# Design review: a nanobody against a HicB-like antitoxin

The target is a HicB-like antitoxin domain protein from Pseudomonadota, and the sequence used may be just one domain of it. Its site is a face of β-strands, bordered by loops and part of a helix. The binder is a 116-residue nanobody (VHH).

Target sequence: MRYPIAIEIGTGETAYGIVVPDLPGCFSAGDTLDEAVVGAGEAVTGWIEAMPGAGGVVPAASAMAAIQGEPAYAGWLFDVVVVEPTDYSGIG

Starting nanobody: EVQLVESGGGLVQAGGSLRLFCAASGFTASNYVMAWLRQAPGKRREWVALIFTSGLTLYADSVKDRFTISRDNAKNTVSLQMNSLKPEDTAIYFCARLSGFRFGLWGQGTQVTVSS

The predicted pose of the binder on its target:
């Protein structure tokens, strides 16, 4: 599964921050880009695993262009988090 | 020693307002993604609002347009302004720092009780 992510670039003083716009409440951060991105993959996995127990359906991923067009993320980086497929029957 | 201490909770009538404060010590709060979470009795802890190092803010749908997260870098504090309060906002509110995909540092919390 692939979800677009928006990345707030950290500095030597500030942390990286990550939003997964299609998954409300799915966030990550880290002192390095690698920590934040690894955390984003774990956050997506955990978010999706919680959905069947709550009776919800896993949201479809947005097109990257839609995420890149959001004014709130001006100056941010964009990437894709790939998570290993498991039994996500709610996705179809 | 890193620490977060919440304050400002209390009892308020529905429709009223409260402002919560979170004092950070041992680190600079504006260098991290900071958040407010809440836990109502018998429920899981849920995120309420985040503030990113750039100042970008995100809100849970249930509080959007009623709550405002902000920070005061001179005082090293994060605040939550809560307006138009409802009984369902009754919870212990926690200030937290995001680390990886988890909120690894948070305080003891401050109780907010909204009466009908």
């Amino acid at each position: 599964m692939r979800y677009p992510i928006a990345i707030e670039i950290g500095t030597g003083e500030t942390a990286y921050g990550i939003v997964v716009p299609d998954l409300p409440g799915c966030f990550s951060a880290g002192d390095t880009l690698d920590e934040a991105v690894v955390g984003a993959g774990e956050a997506v996995t955990g978010w999706i695993e919680a959905m069947p127990g709550a009776g919800g359906v896993v949201p479809a991923a947005s097109a990257m262009a839609a995420i890149q067009g959001e004014p709130a993320y001006a100056g941010w980086l964009f990437d894709v988090v790939v998570v290993e497929p498991t039994d996500y029957s709610g996705i179809g | 020693e890193v620490q977060l201490v919440e304050s400002g909770g209390g009892l308020v009538q529905a429709g009223g307002s409260l402002r919560l404060f979170c004092a950070a010590s041992g680190f600079t709060a504006s260098n991290y993604v900071m958040a407010w979470l809440r836990q109502a009795p018998g429920k899981r802890r849920e995120w309420v609002a985040l503030i990113f190092t750039s100042g970008l803010t995100l809100y849970a749908d249930s509080v959007k347009d009623r709550f405002t997260i902000s920070r005061d870098n001179a005082k090293n504090t994060v605040s939550l302004q809560m307006n138009s309060l409802k009984p369902e906002d009754t919870a212990i509110y926690f200030c937290a720092r995001l680390s990886g995909f988890r909120f690894g540092l948070w305080g003891q919390g401050t109780q907010v009780t909204v009466s009908s």

Residues are numbered sequentially along each chain, not by an antibody scheme. Every structure and outcome here came from computational prediction, and none was measured in a laboratory.

In the starting model, the nanobody's CDR1 lay along target E13, T14 and A15. CDR2 hydrogen-bonded to target E8 and covered a largely nonpolar surface that included V19, F27 and W76. CDR3 met the target strand at S28 and A29 and reached the helix at G39, E42 and A43. Each candidate was made from the current lead, initially the starting design, and compared with it.

## The CDR loops across the strand face

G100R, in CDR3, was predicted to be harmless but no improvement. Arginine kept the glycine's backbone hydrogen bonds to target S28 and A29, and it added packing on G39 and a salt bridge to E42. The position evidently had room for a long side chain, though an exposed ion pair may barely repay the cost of shedding water. The replacement was not kept.

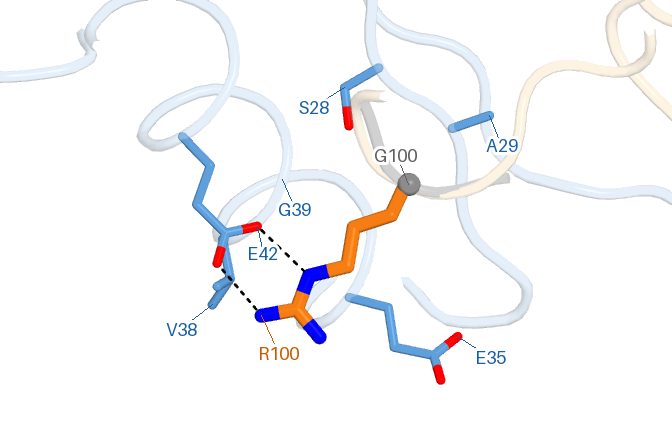
G100R beside target S28, A29, G39 and E42, with the old side chain in gray, the new one in orange and target residues in blue. Each close-up shows one of several predicted models, with close polar atoms joined by dashes; some don't hold up in repeat predictions, and the text doesn't count them.

F52Y + S54T, both in CDR2, also came out neutral in the prediction. Tyrosine retained the phenylalanine's packing on target E8, G17, I18 and W76, reached V19 and hydrogen-bonded to the I18 backbone. Threonine preserved the serine's hydrogen bonds to target E8 and packed against it too, while binder L56 lost target A72. These conservative replacements brought more contacts without a net benefit, and the current lead stood.

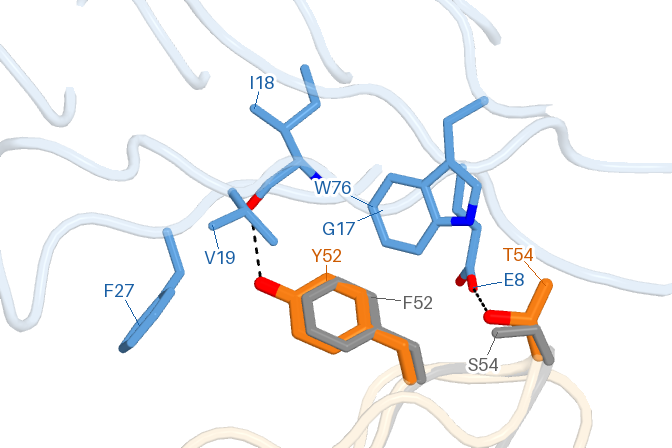
F52Y + S54T among target E8, G17, I18, V19 and W76.

L50Y + L98F, in CDR2 and CDR3 respectively, was predicted to be severely harmful and was dropped. Both leucines had rested on target F27, with L98 also covering S28 and A29. The candidate could not be placed reliably on the target. Larger rings converging on F27 may have crowded the interface, but the pair did not show which replacement was responsible.

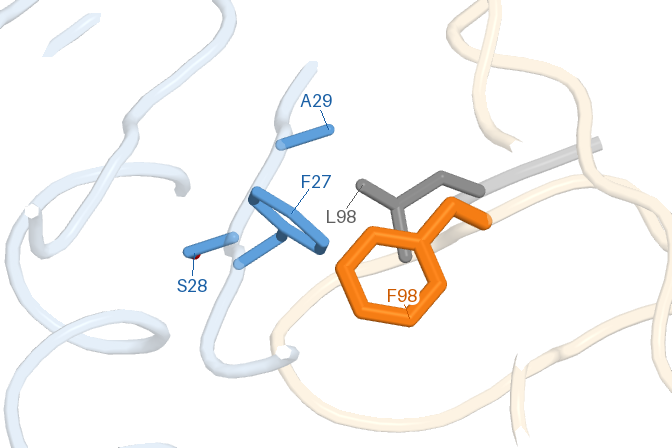
L98F next to target F27, S28 and A29.

For Y32S in CDR1, the prediction was essentially unchanged. The tyrosine had only grazed target A15 and D31, and serine made no lasting contact. The ring therefore seemed to contribute little at this edge, and the current lead was retained.

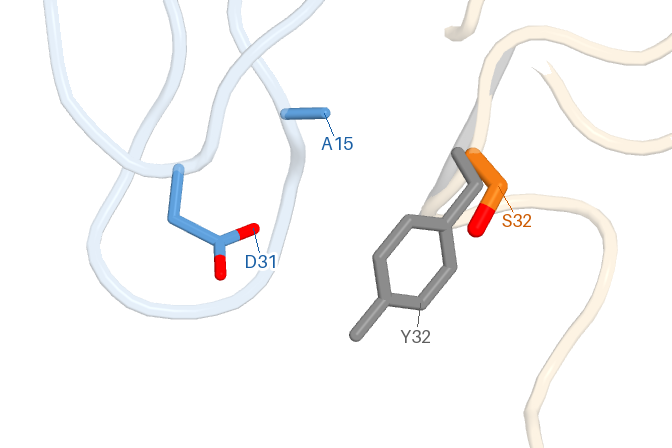
Y32S near target A15 and D31.

F103Y, in CDR3, was predicted to be helpful and became the current lead. Phenylalanine had made no consistent contact with the target, and tyrosine merely brushed target F27. So faint a contact does not explain the gain. The hydroxyl may have suited a partly exposed position or helped settle the loop.

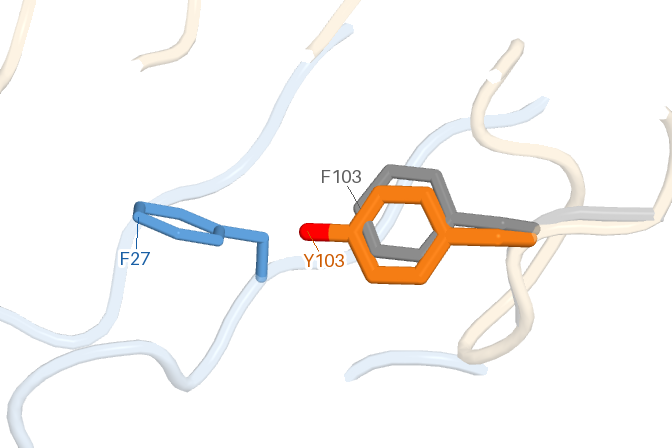
F103Y and target F27.

## The nonpolar center and its borders

F52K was strongly harmful in the prediction and was discarded. The CDR2 phenylalanine had lain against target E8, G17, I18 and W76, whereas the lysine candidate had no dependable binding geometry. Although lysine could in principle pair with E8, it probably lost the ring's broad packing while putting a charge on a mostly nonpolar surface.

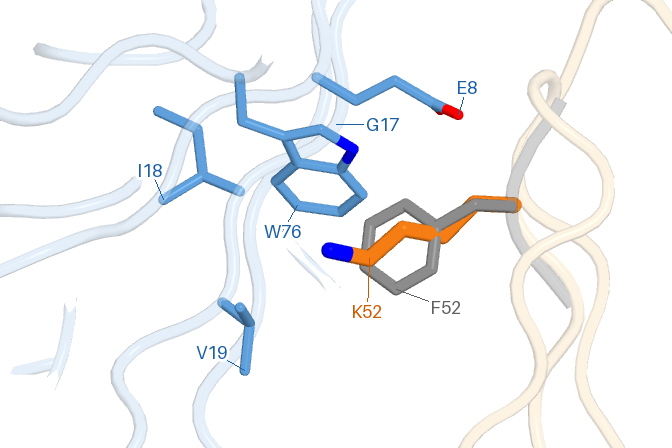
F52K laid onto the earlier design's pose, with target E8, G17, I18, V19 and W76.

The prediction rated L56T + F101N as helpful, and both replacements joined F103Y in the current lead. In CDR2, threonine kept the leucine's contacts with target A72 and W76 but gave up Y73. In CDR3, asparagine packed on target G39, E42 and A43, as phenylalanine had. Nearby, binder F52 shifted from target I18 to V19, and binder L58 left target F27. Smaller polar side chains may suit these borders of the site, though neither replacement could be credited individually.

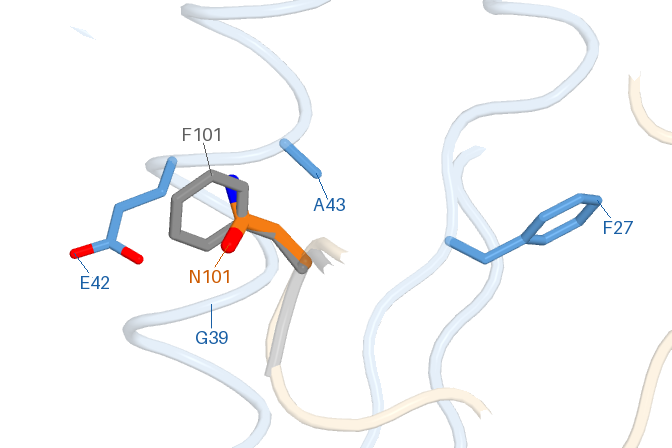
F101N at target G39, E42 and A43, with F27 also drawn.

L50H + L98V was predicted to do major harm and was not carried forward. With both the CDR2 and CDR3 leucines on target F27 replaced, no trustworthy complex emerged. Histidine is more polar and rigid than leucine, and valine has less reach, so either or both could have spoiled the fit over this part of the strand face.

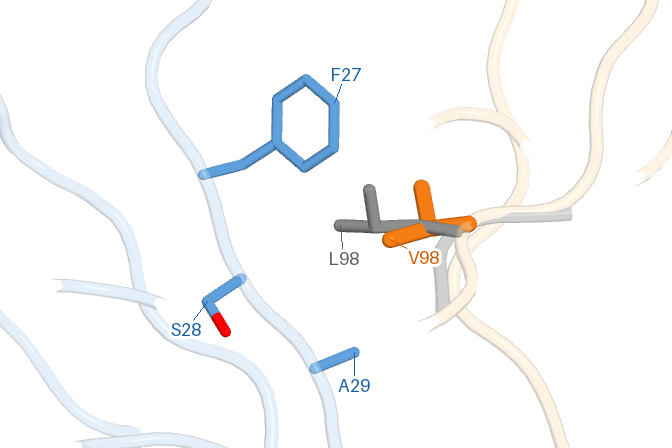
L98V alongside target F27, S28 and A29.

Enlarging the CDR2 ring with F52W was likewise predicted to be very harmful, so phenylalanine stayed. Tryptophan kept target G17, V19 and W76, gained I18 and F27, and lost E8. Binder L58 also regained target F27. The extra contacts suggest that the larger ring sat differently, perhaps at a cost to the fit of the surrounding loop. Being aromatic was not enough at this position.

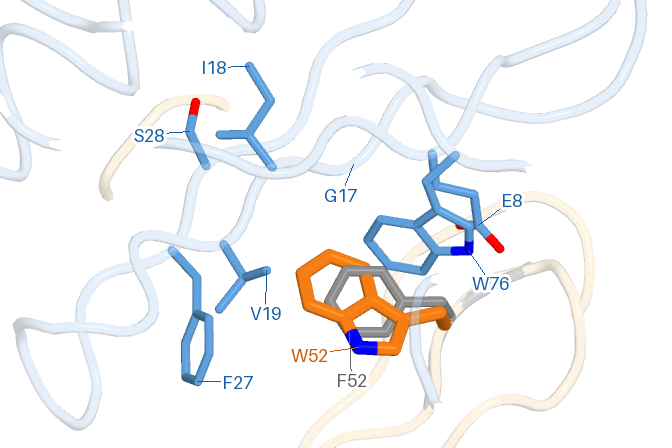
F52W among target E8, G17, I18, V19, F27 and W76.

V33F + L98M proved harmless in the prediction, without displacing the current lead. In CDR1, phenylalanine added target G17 to the valine's contact with A29. In CDR3, methionine held target F27 but lost S28 and A29. Binder N31 lost its contacts with target E13, T14 and A15, while CDR2 gained some: T53 hydrogen-bonded to the target A15 backbone, S54 packed on target T14, and T56 hydrogen-bonded to target E8. The gains and losses appeared to cancel.

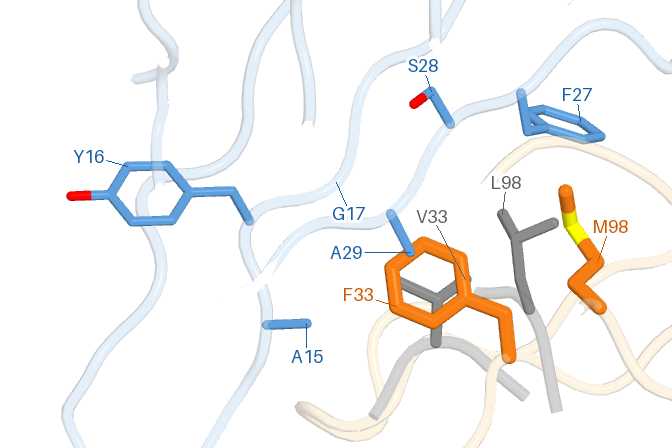
V33F + L98M with target A15, G17, F27, S28 and A29.

Predicted harm was large for S30N + F52I, which was set aside. Serine in CDR1 had only skimmed target T14, while the CDR2 phenylalanine had packed on target E8, G17, V19 and W76. The candidate's placement was too uncertain to assign new contacts. Exchanging a flat ring for a β-branched side chain was the likelier cause, but the effect of S30N was not separated from it.

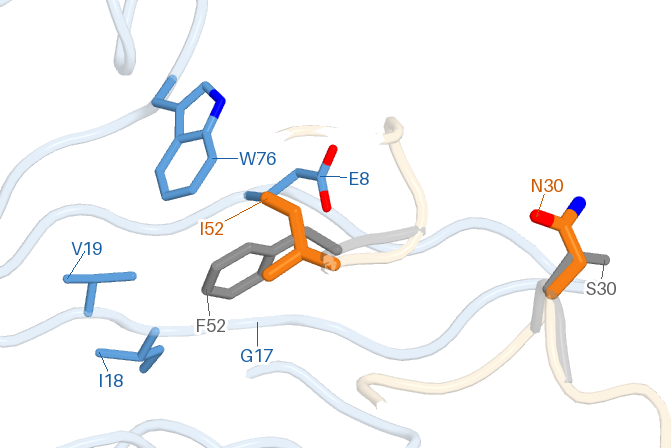
S30N + F52I, with target E8, G17, I18, V19 and W76.

## Around target E8 and F27

S54W, in CDR2, was predicted to be harmful and was not adopted. Serine had hydrogen-bonded to target E8 through both its backbone and its side chain. Tryptophan kept only the backbone bond, but it packed on target E8, I9, G75 and W76 and hydrogen-bonded to the I9 backbone. Binder T56 also gained a bond to the target A72 backbone. A rigid, bulky ring may have been a poor exchange for a hydroxyl beside the glutamate, despite its wider reach.

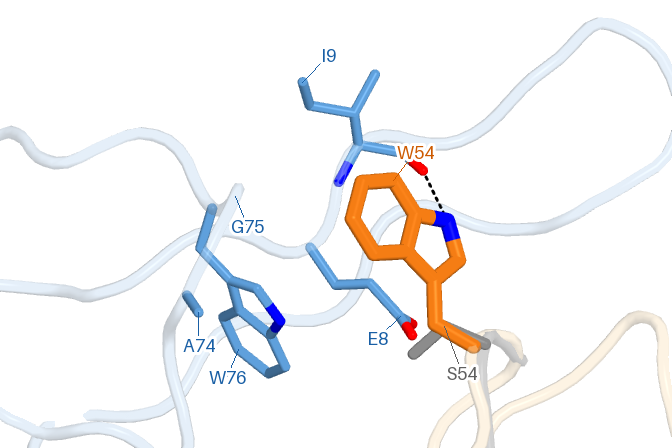
S54W near target E8, I9, G75 and W76.

F52L was harmful in the prediction as well, and the current lead held. Leucine still touched target E8, G17 and W76 but did not reach V19, and binder T56 lost target A72. Nonpolar character apparently preserved the binding geometry, while the smaller side chain covered this CDR2 patch less completely than phenylalanine.

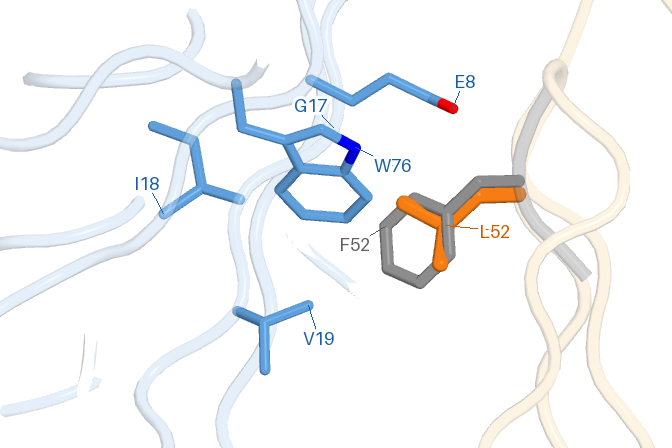
F52L against target E8, G17, I18, V19 and W76.

L50W, in CDR2, was predicted to be highly harmful and was dropped. Where leucine had touched only target F27, tryptophan also spread over V19, G25 and C26. Binder W47 gained target P24, and binder Y103 packed on target F27. Across the interface, however, binder N31 lost its packing on target E13 and T14 and its backbone bond to A15. The bulky ring may have tilted the nanobody and lifted CDR1 away.

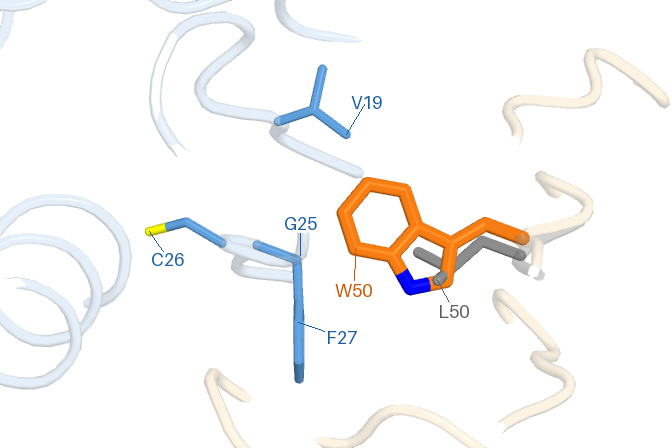
L50W over target V19, G25, C26 and F27.

N31H, in CDR1, made no appreciable difference to the prediction, and asparagine was kept. Histidine preserved the packing on target E13 and T14 and the backbone bond to A15. It also hydrogen-bonded to the E13 backbone, as asparagine had in the starting model. Either polar side chain seemed able to serve along this loop.

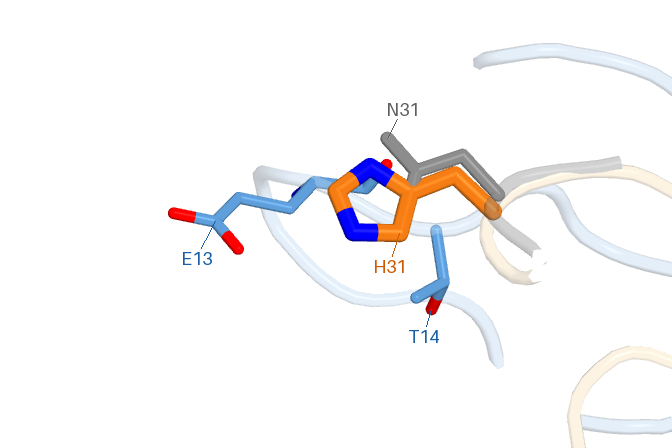
N31H beside target E13 and T14.

T56V + L98V was predicted to be harmful and left the current lead in place. In CDR2, valine made the threonine's contacts with target A72 and W76 but lacked its hydroxyl. In CDR3, valine kept target F27 and A29 and lost S28, and binder G100 lost its backbone hydrogen bond to that same target residue. New packing of binder F52 on target I18 and binder Y103 on target F27 did not compensate. A loosened CDR3 is a plausible explanation, although the loss of polarity at position 56 may have contributed.

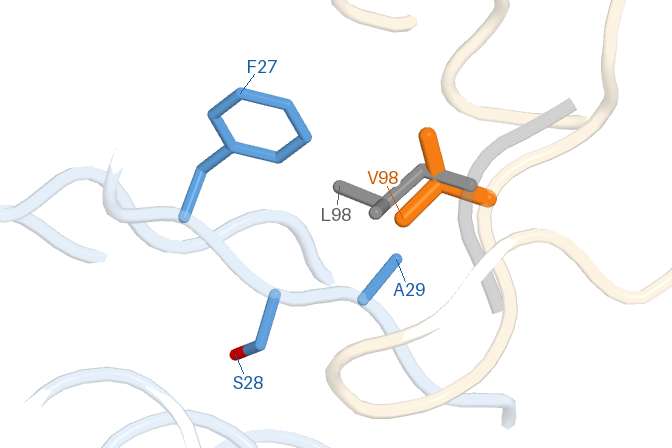
L98V with target F27, S28 and A29.

The prediction for T53L, in CDR2, was sharply harmful, so threonine remained. Leucine kept the backbone bond to target E8 and packed on T14 and A15, but it could not make the threonine's side-chain hydrogen bond to E8. Binder V33 also lost target A29, and binder N101 lost target E42. Replacing a hydroxyl with nonpolar bulk probably left the glutamate less well satisfied and disturbed the wider fit.

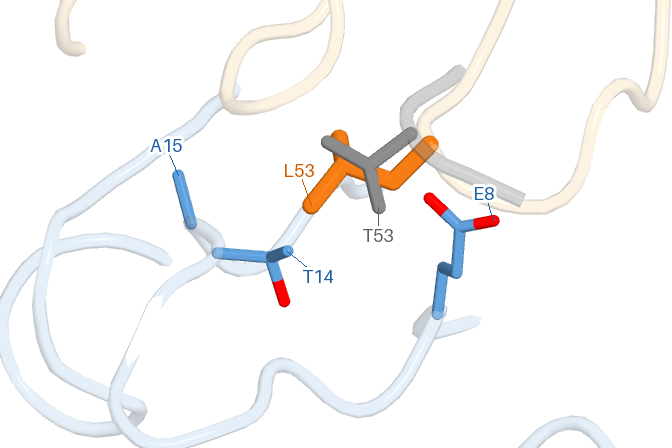
T53L among target E8, T14 and A15.

S54R, in CDR2, was predicted to be helpful and became the current lead. Arginine gave up the serine's side-chain hydrogen bond to target E8, kept the backbone bond, packed along E8 and hydrogen-bonded to the I9 backbone. Tryptophan had made similar contacts with a harmful result, so those contacts alone do not explain the gain. Arginine's flexibility and positive charge may better suit this acidic edge, although no salt bridge was modelled.

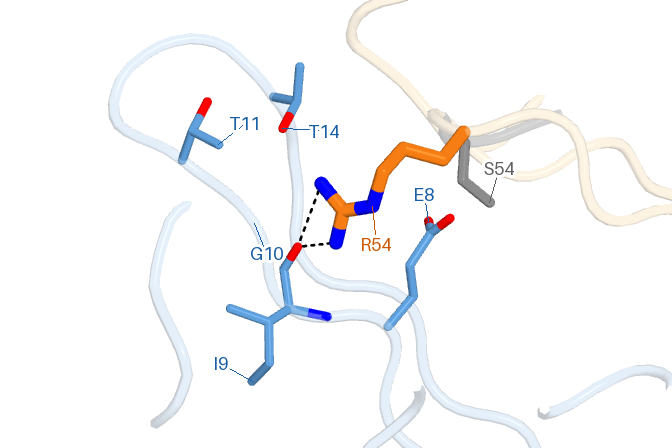
S54R near target E8, I9, G10, T11 and T14.

## The whole interface

The best design carried S54R + L56T + F101N + F103Y. It was predicted to be far better than the starting nanobody, and its interface was modelled with confidence.

Final nanobody: EVQLVESGGGLVQAGGSLRLFCAASGFTASNYVMAWLRQAPGKRREWVALIFTRGTTLYADSVKDRFTISRDNAKNTVSLQMNSLKPEDTAIYFCARLSGNRYGLWGQGTQVTVSS

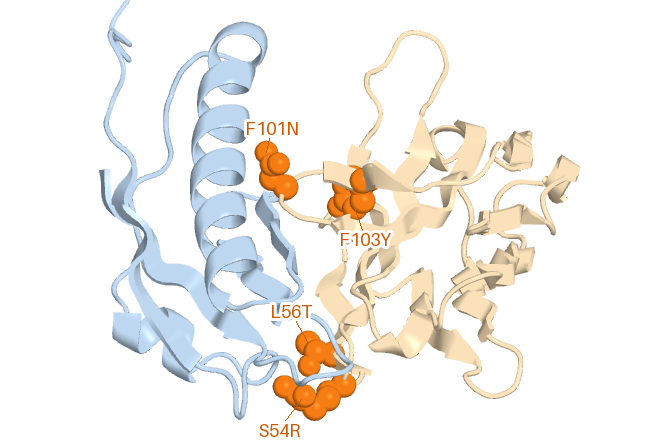
The final complex, with the target in pale blue, the binder in pale orange and the side chains that differ from the start as orange spheres.

The predictions favor a closely fitted nonpolar center. Binder position 52 did best with a single aromatic ring over target G17, V19 and W76. Phenylalanine served, and tyrosine was tolerated alongside S54T, while leucine, tryptophan and lysine were harmful. Leucine was the safest choice at binder positions 50 and 98 on target F27, although position 98 was varied only in pairs and accepted methionine alongside V33F. Binder V33, W47 and L58 completed this surface.

Around that center, the predictions favor polar side chains: threonine at binder position 53 to hydrogen-bond with target E8, arginine at 54, and the combination of threonine at 56 and asparagine at 101. They also favor tyrosine at 103, for reasons the contacts left unclear. The backbone bonds from binder N31 to target A15 and from binder G100 to target S28 and A29 appear worth preserving, though both positions accepted another side chain.

The main things to avoid, according to the predictions, are tryptophan at binder positions 50, 52 and 54, a charge at 52, and nonpolar bulk in place of the hydroxyl at 53. Each of those tryptophans touched more of the target and still fared worse, so shape and polarity were better guides than added contact.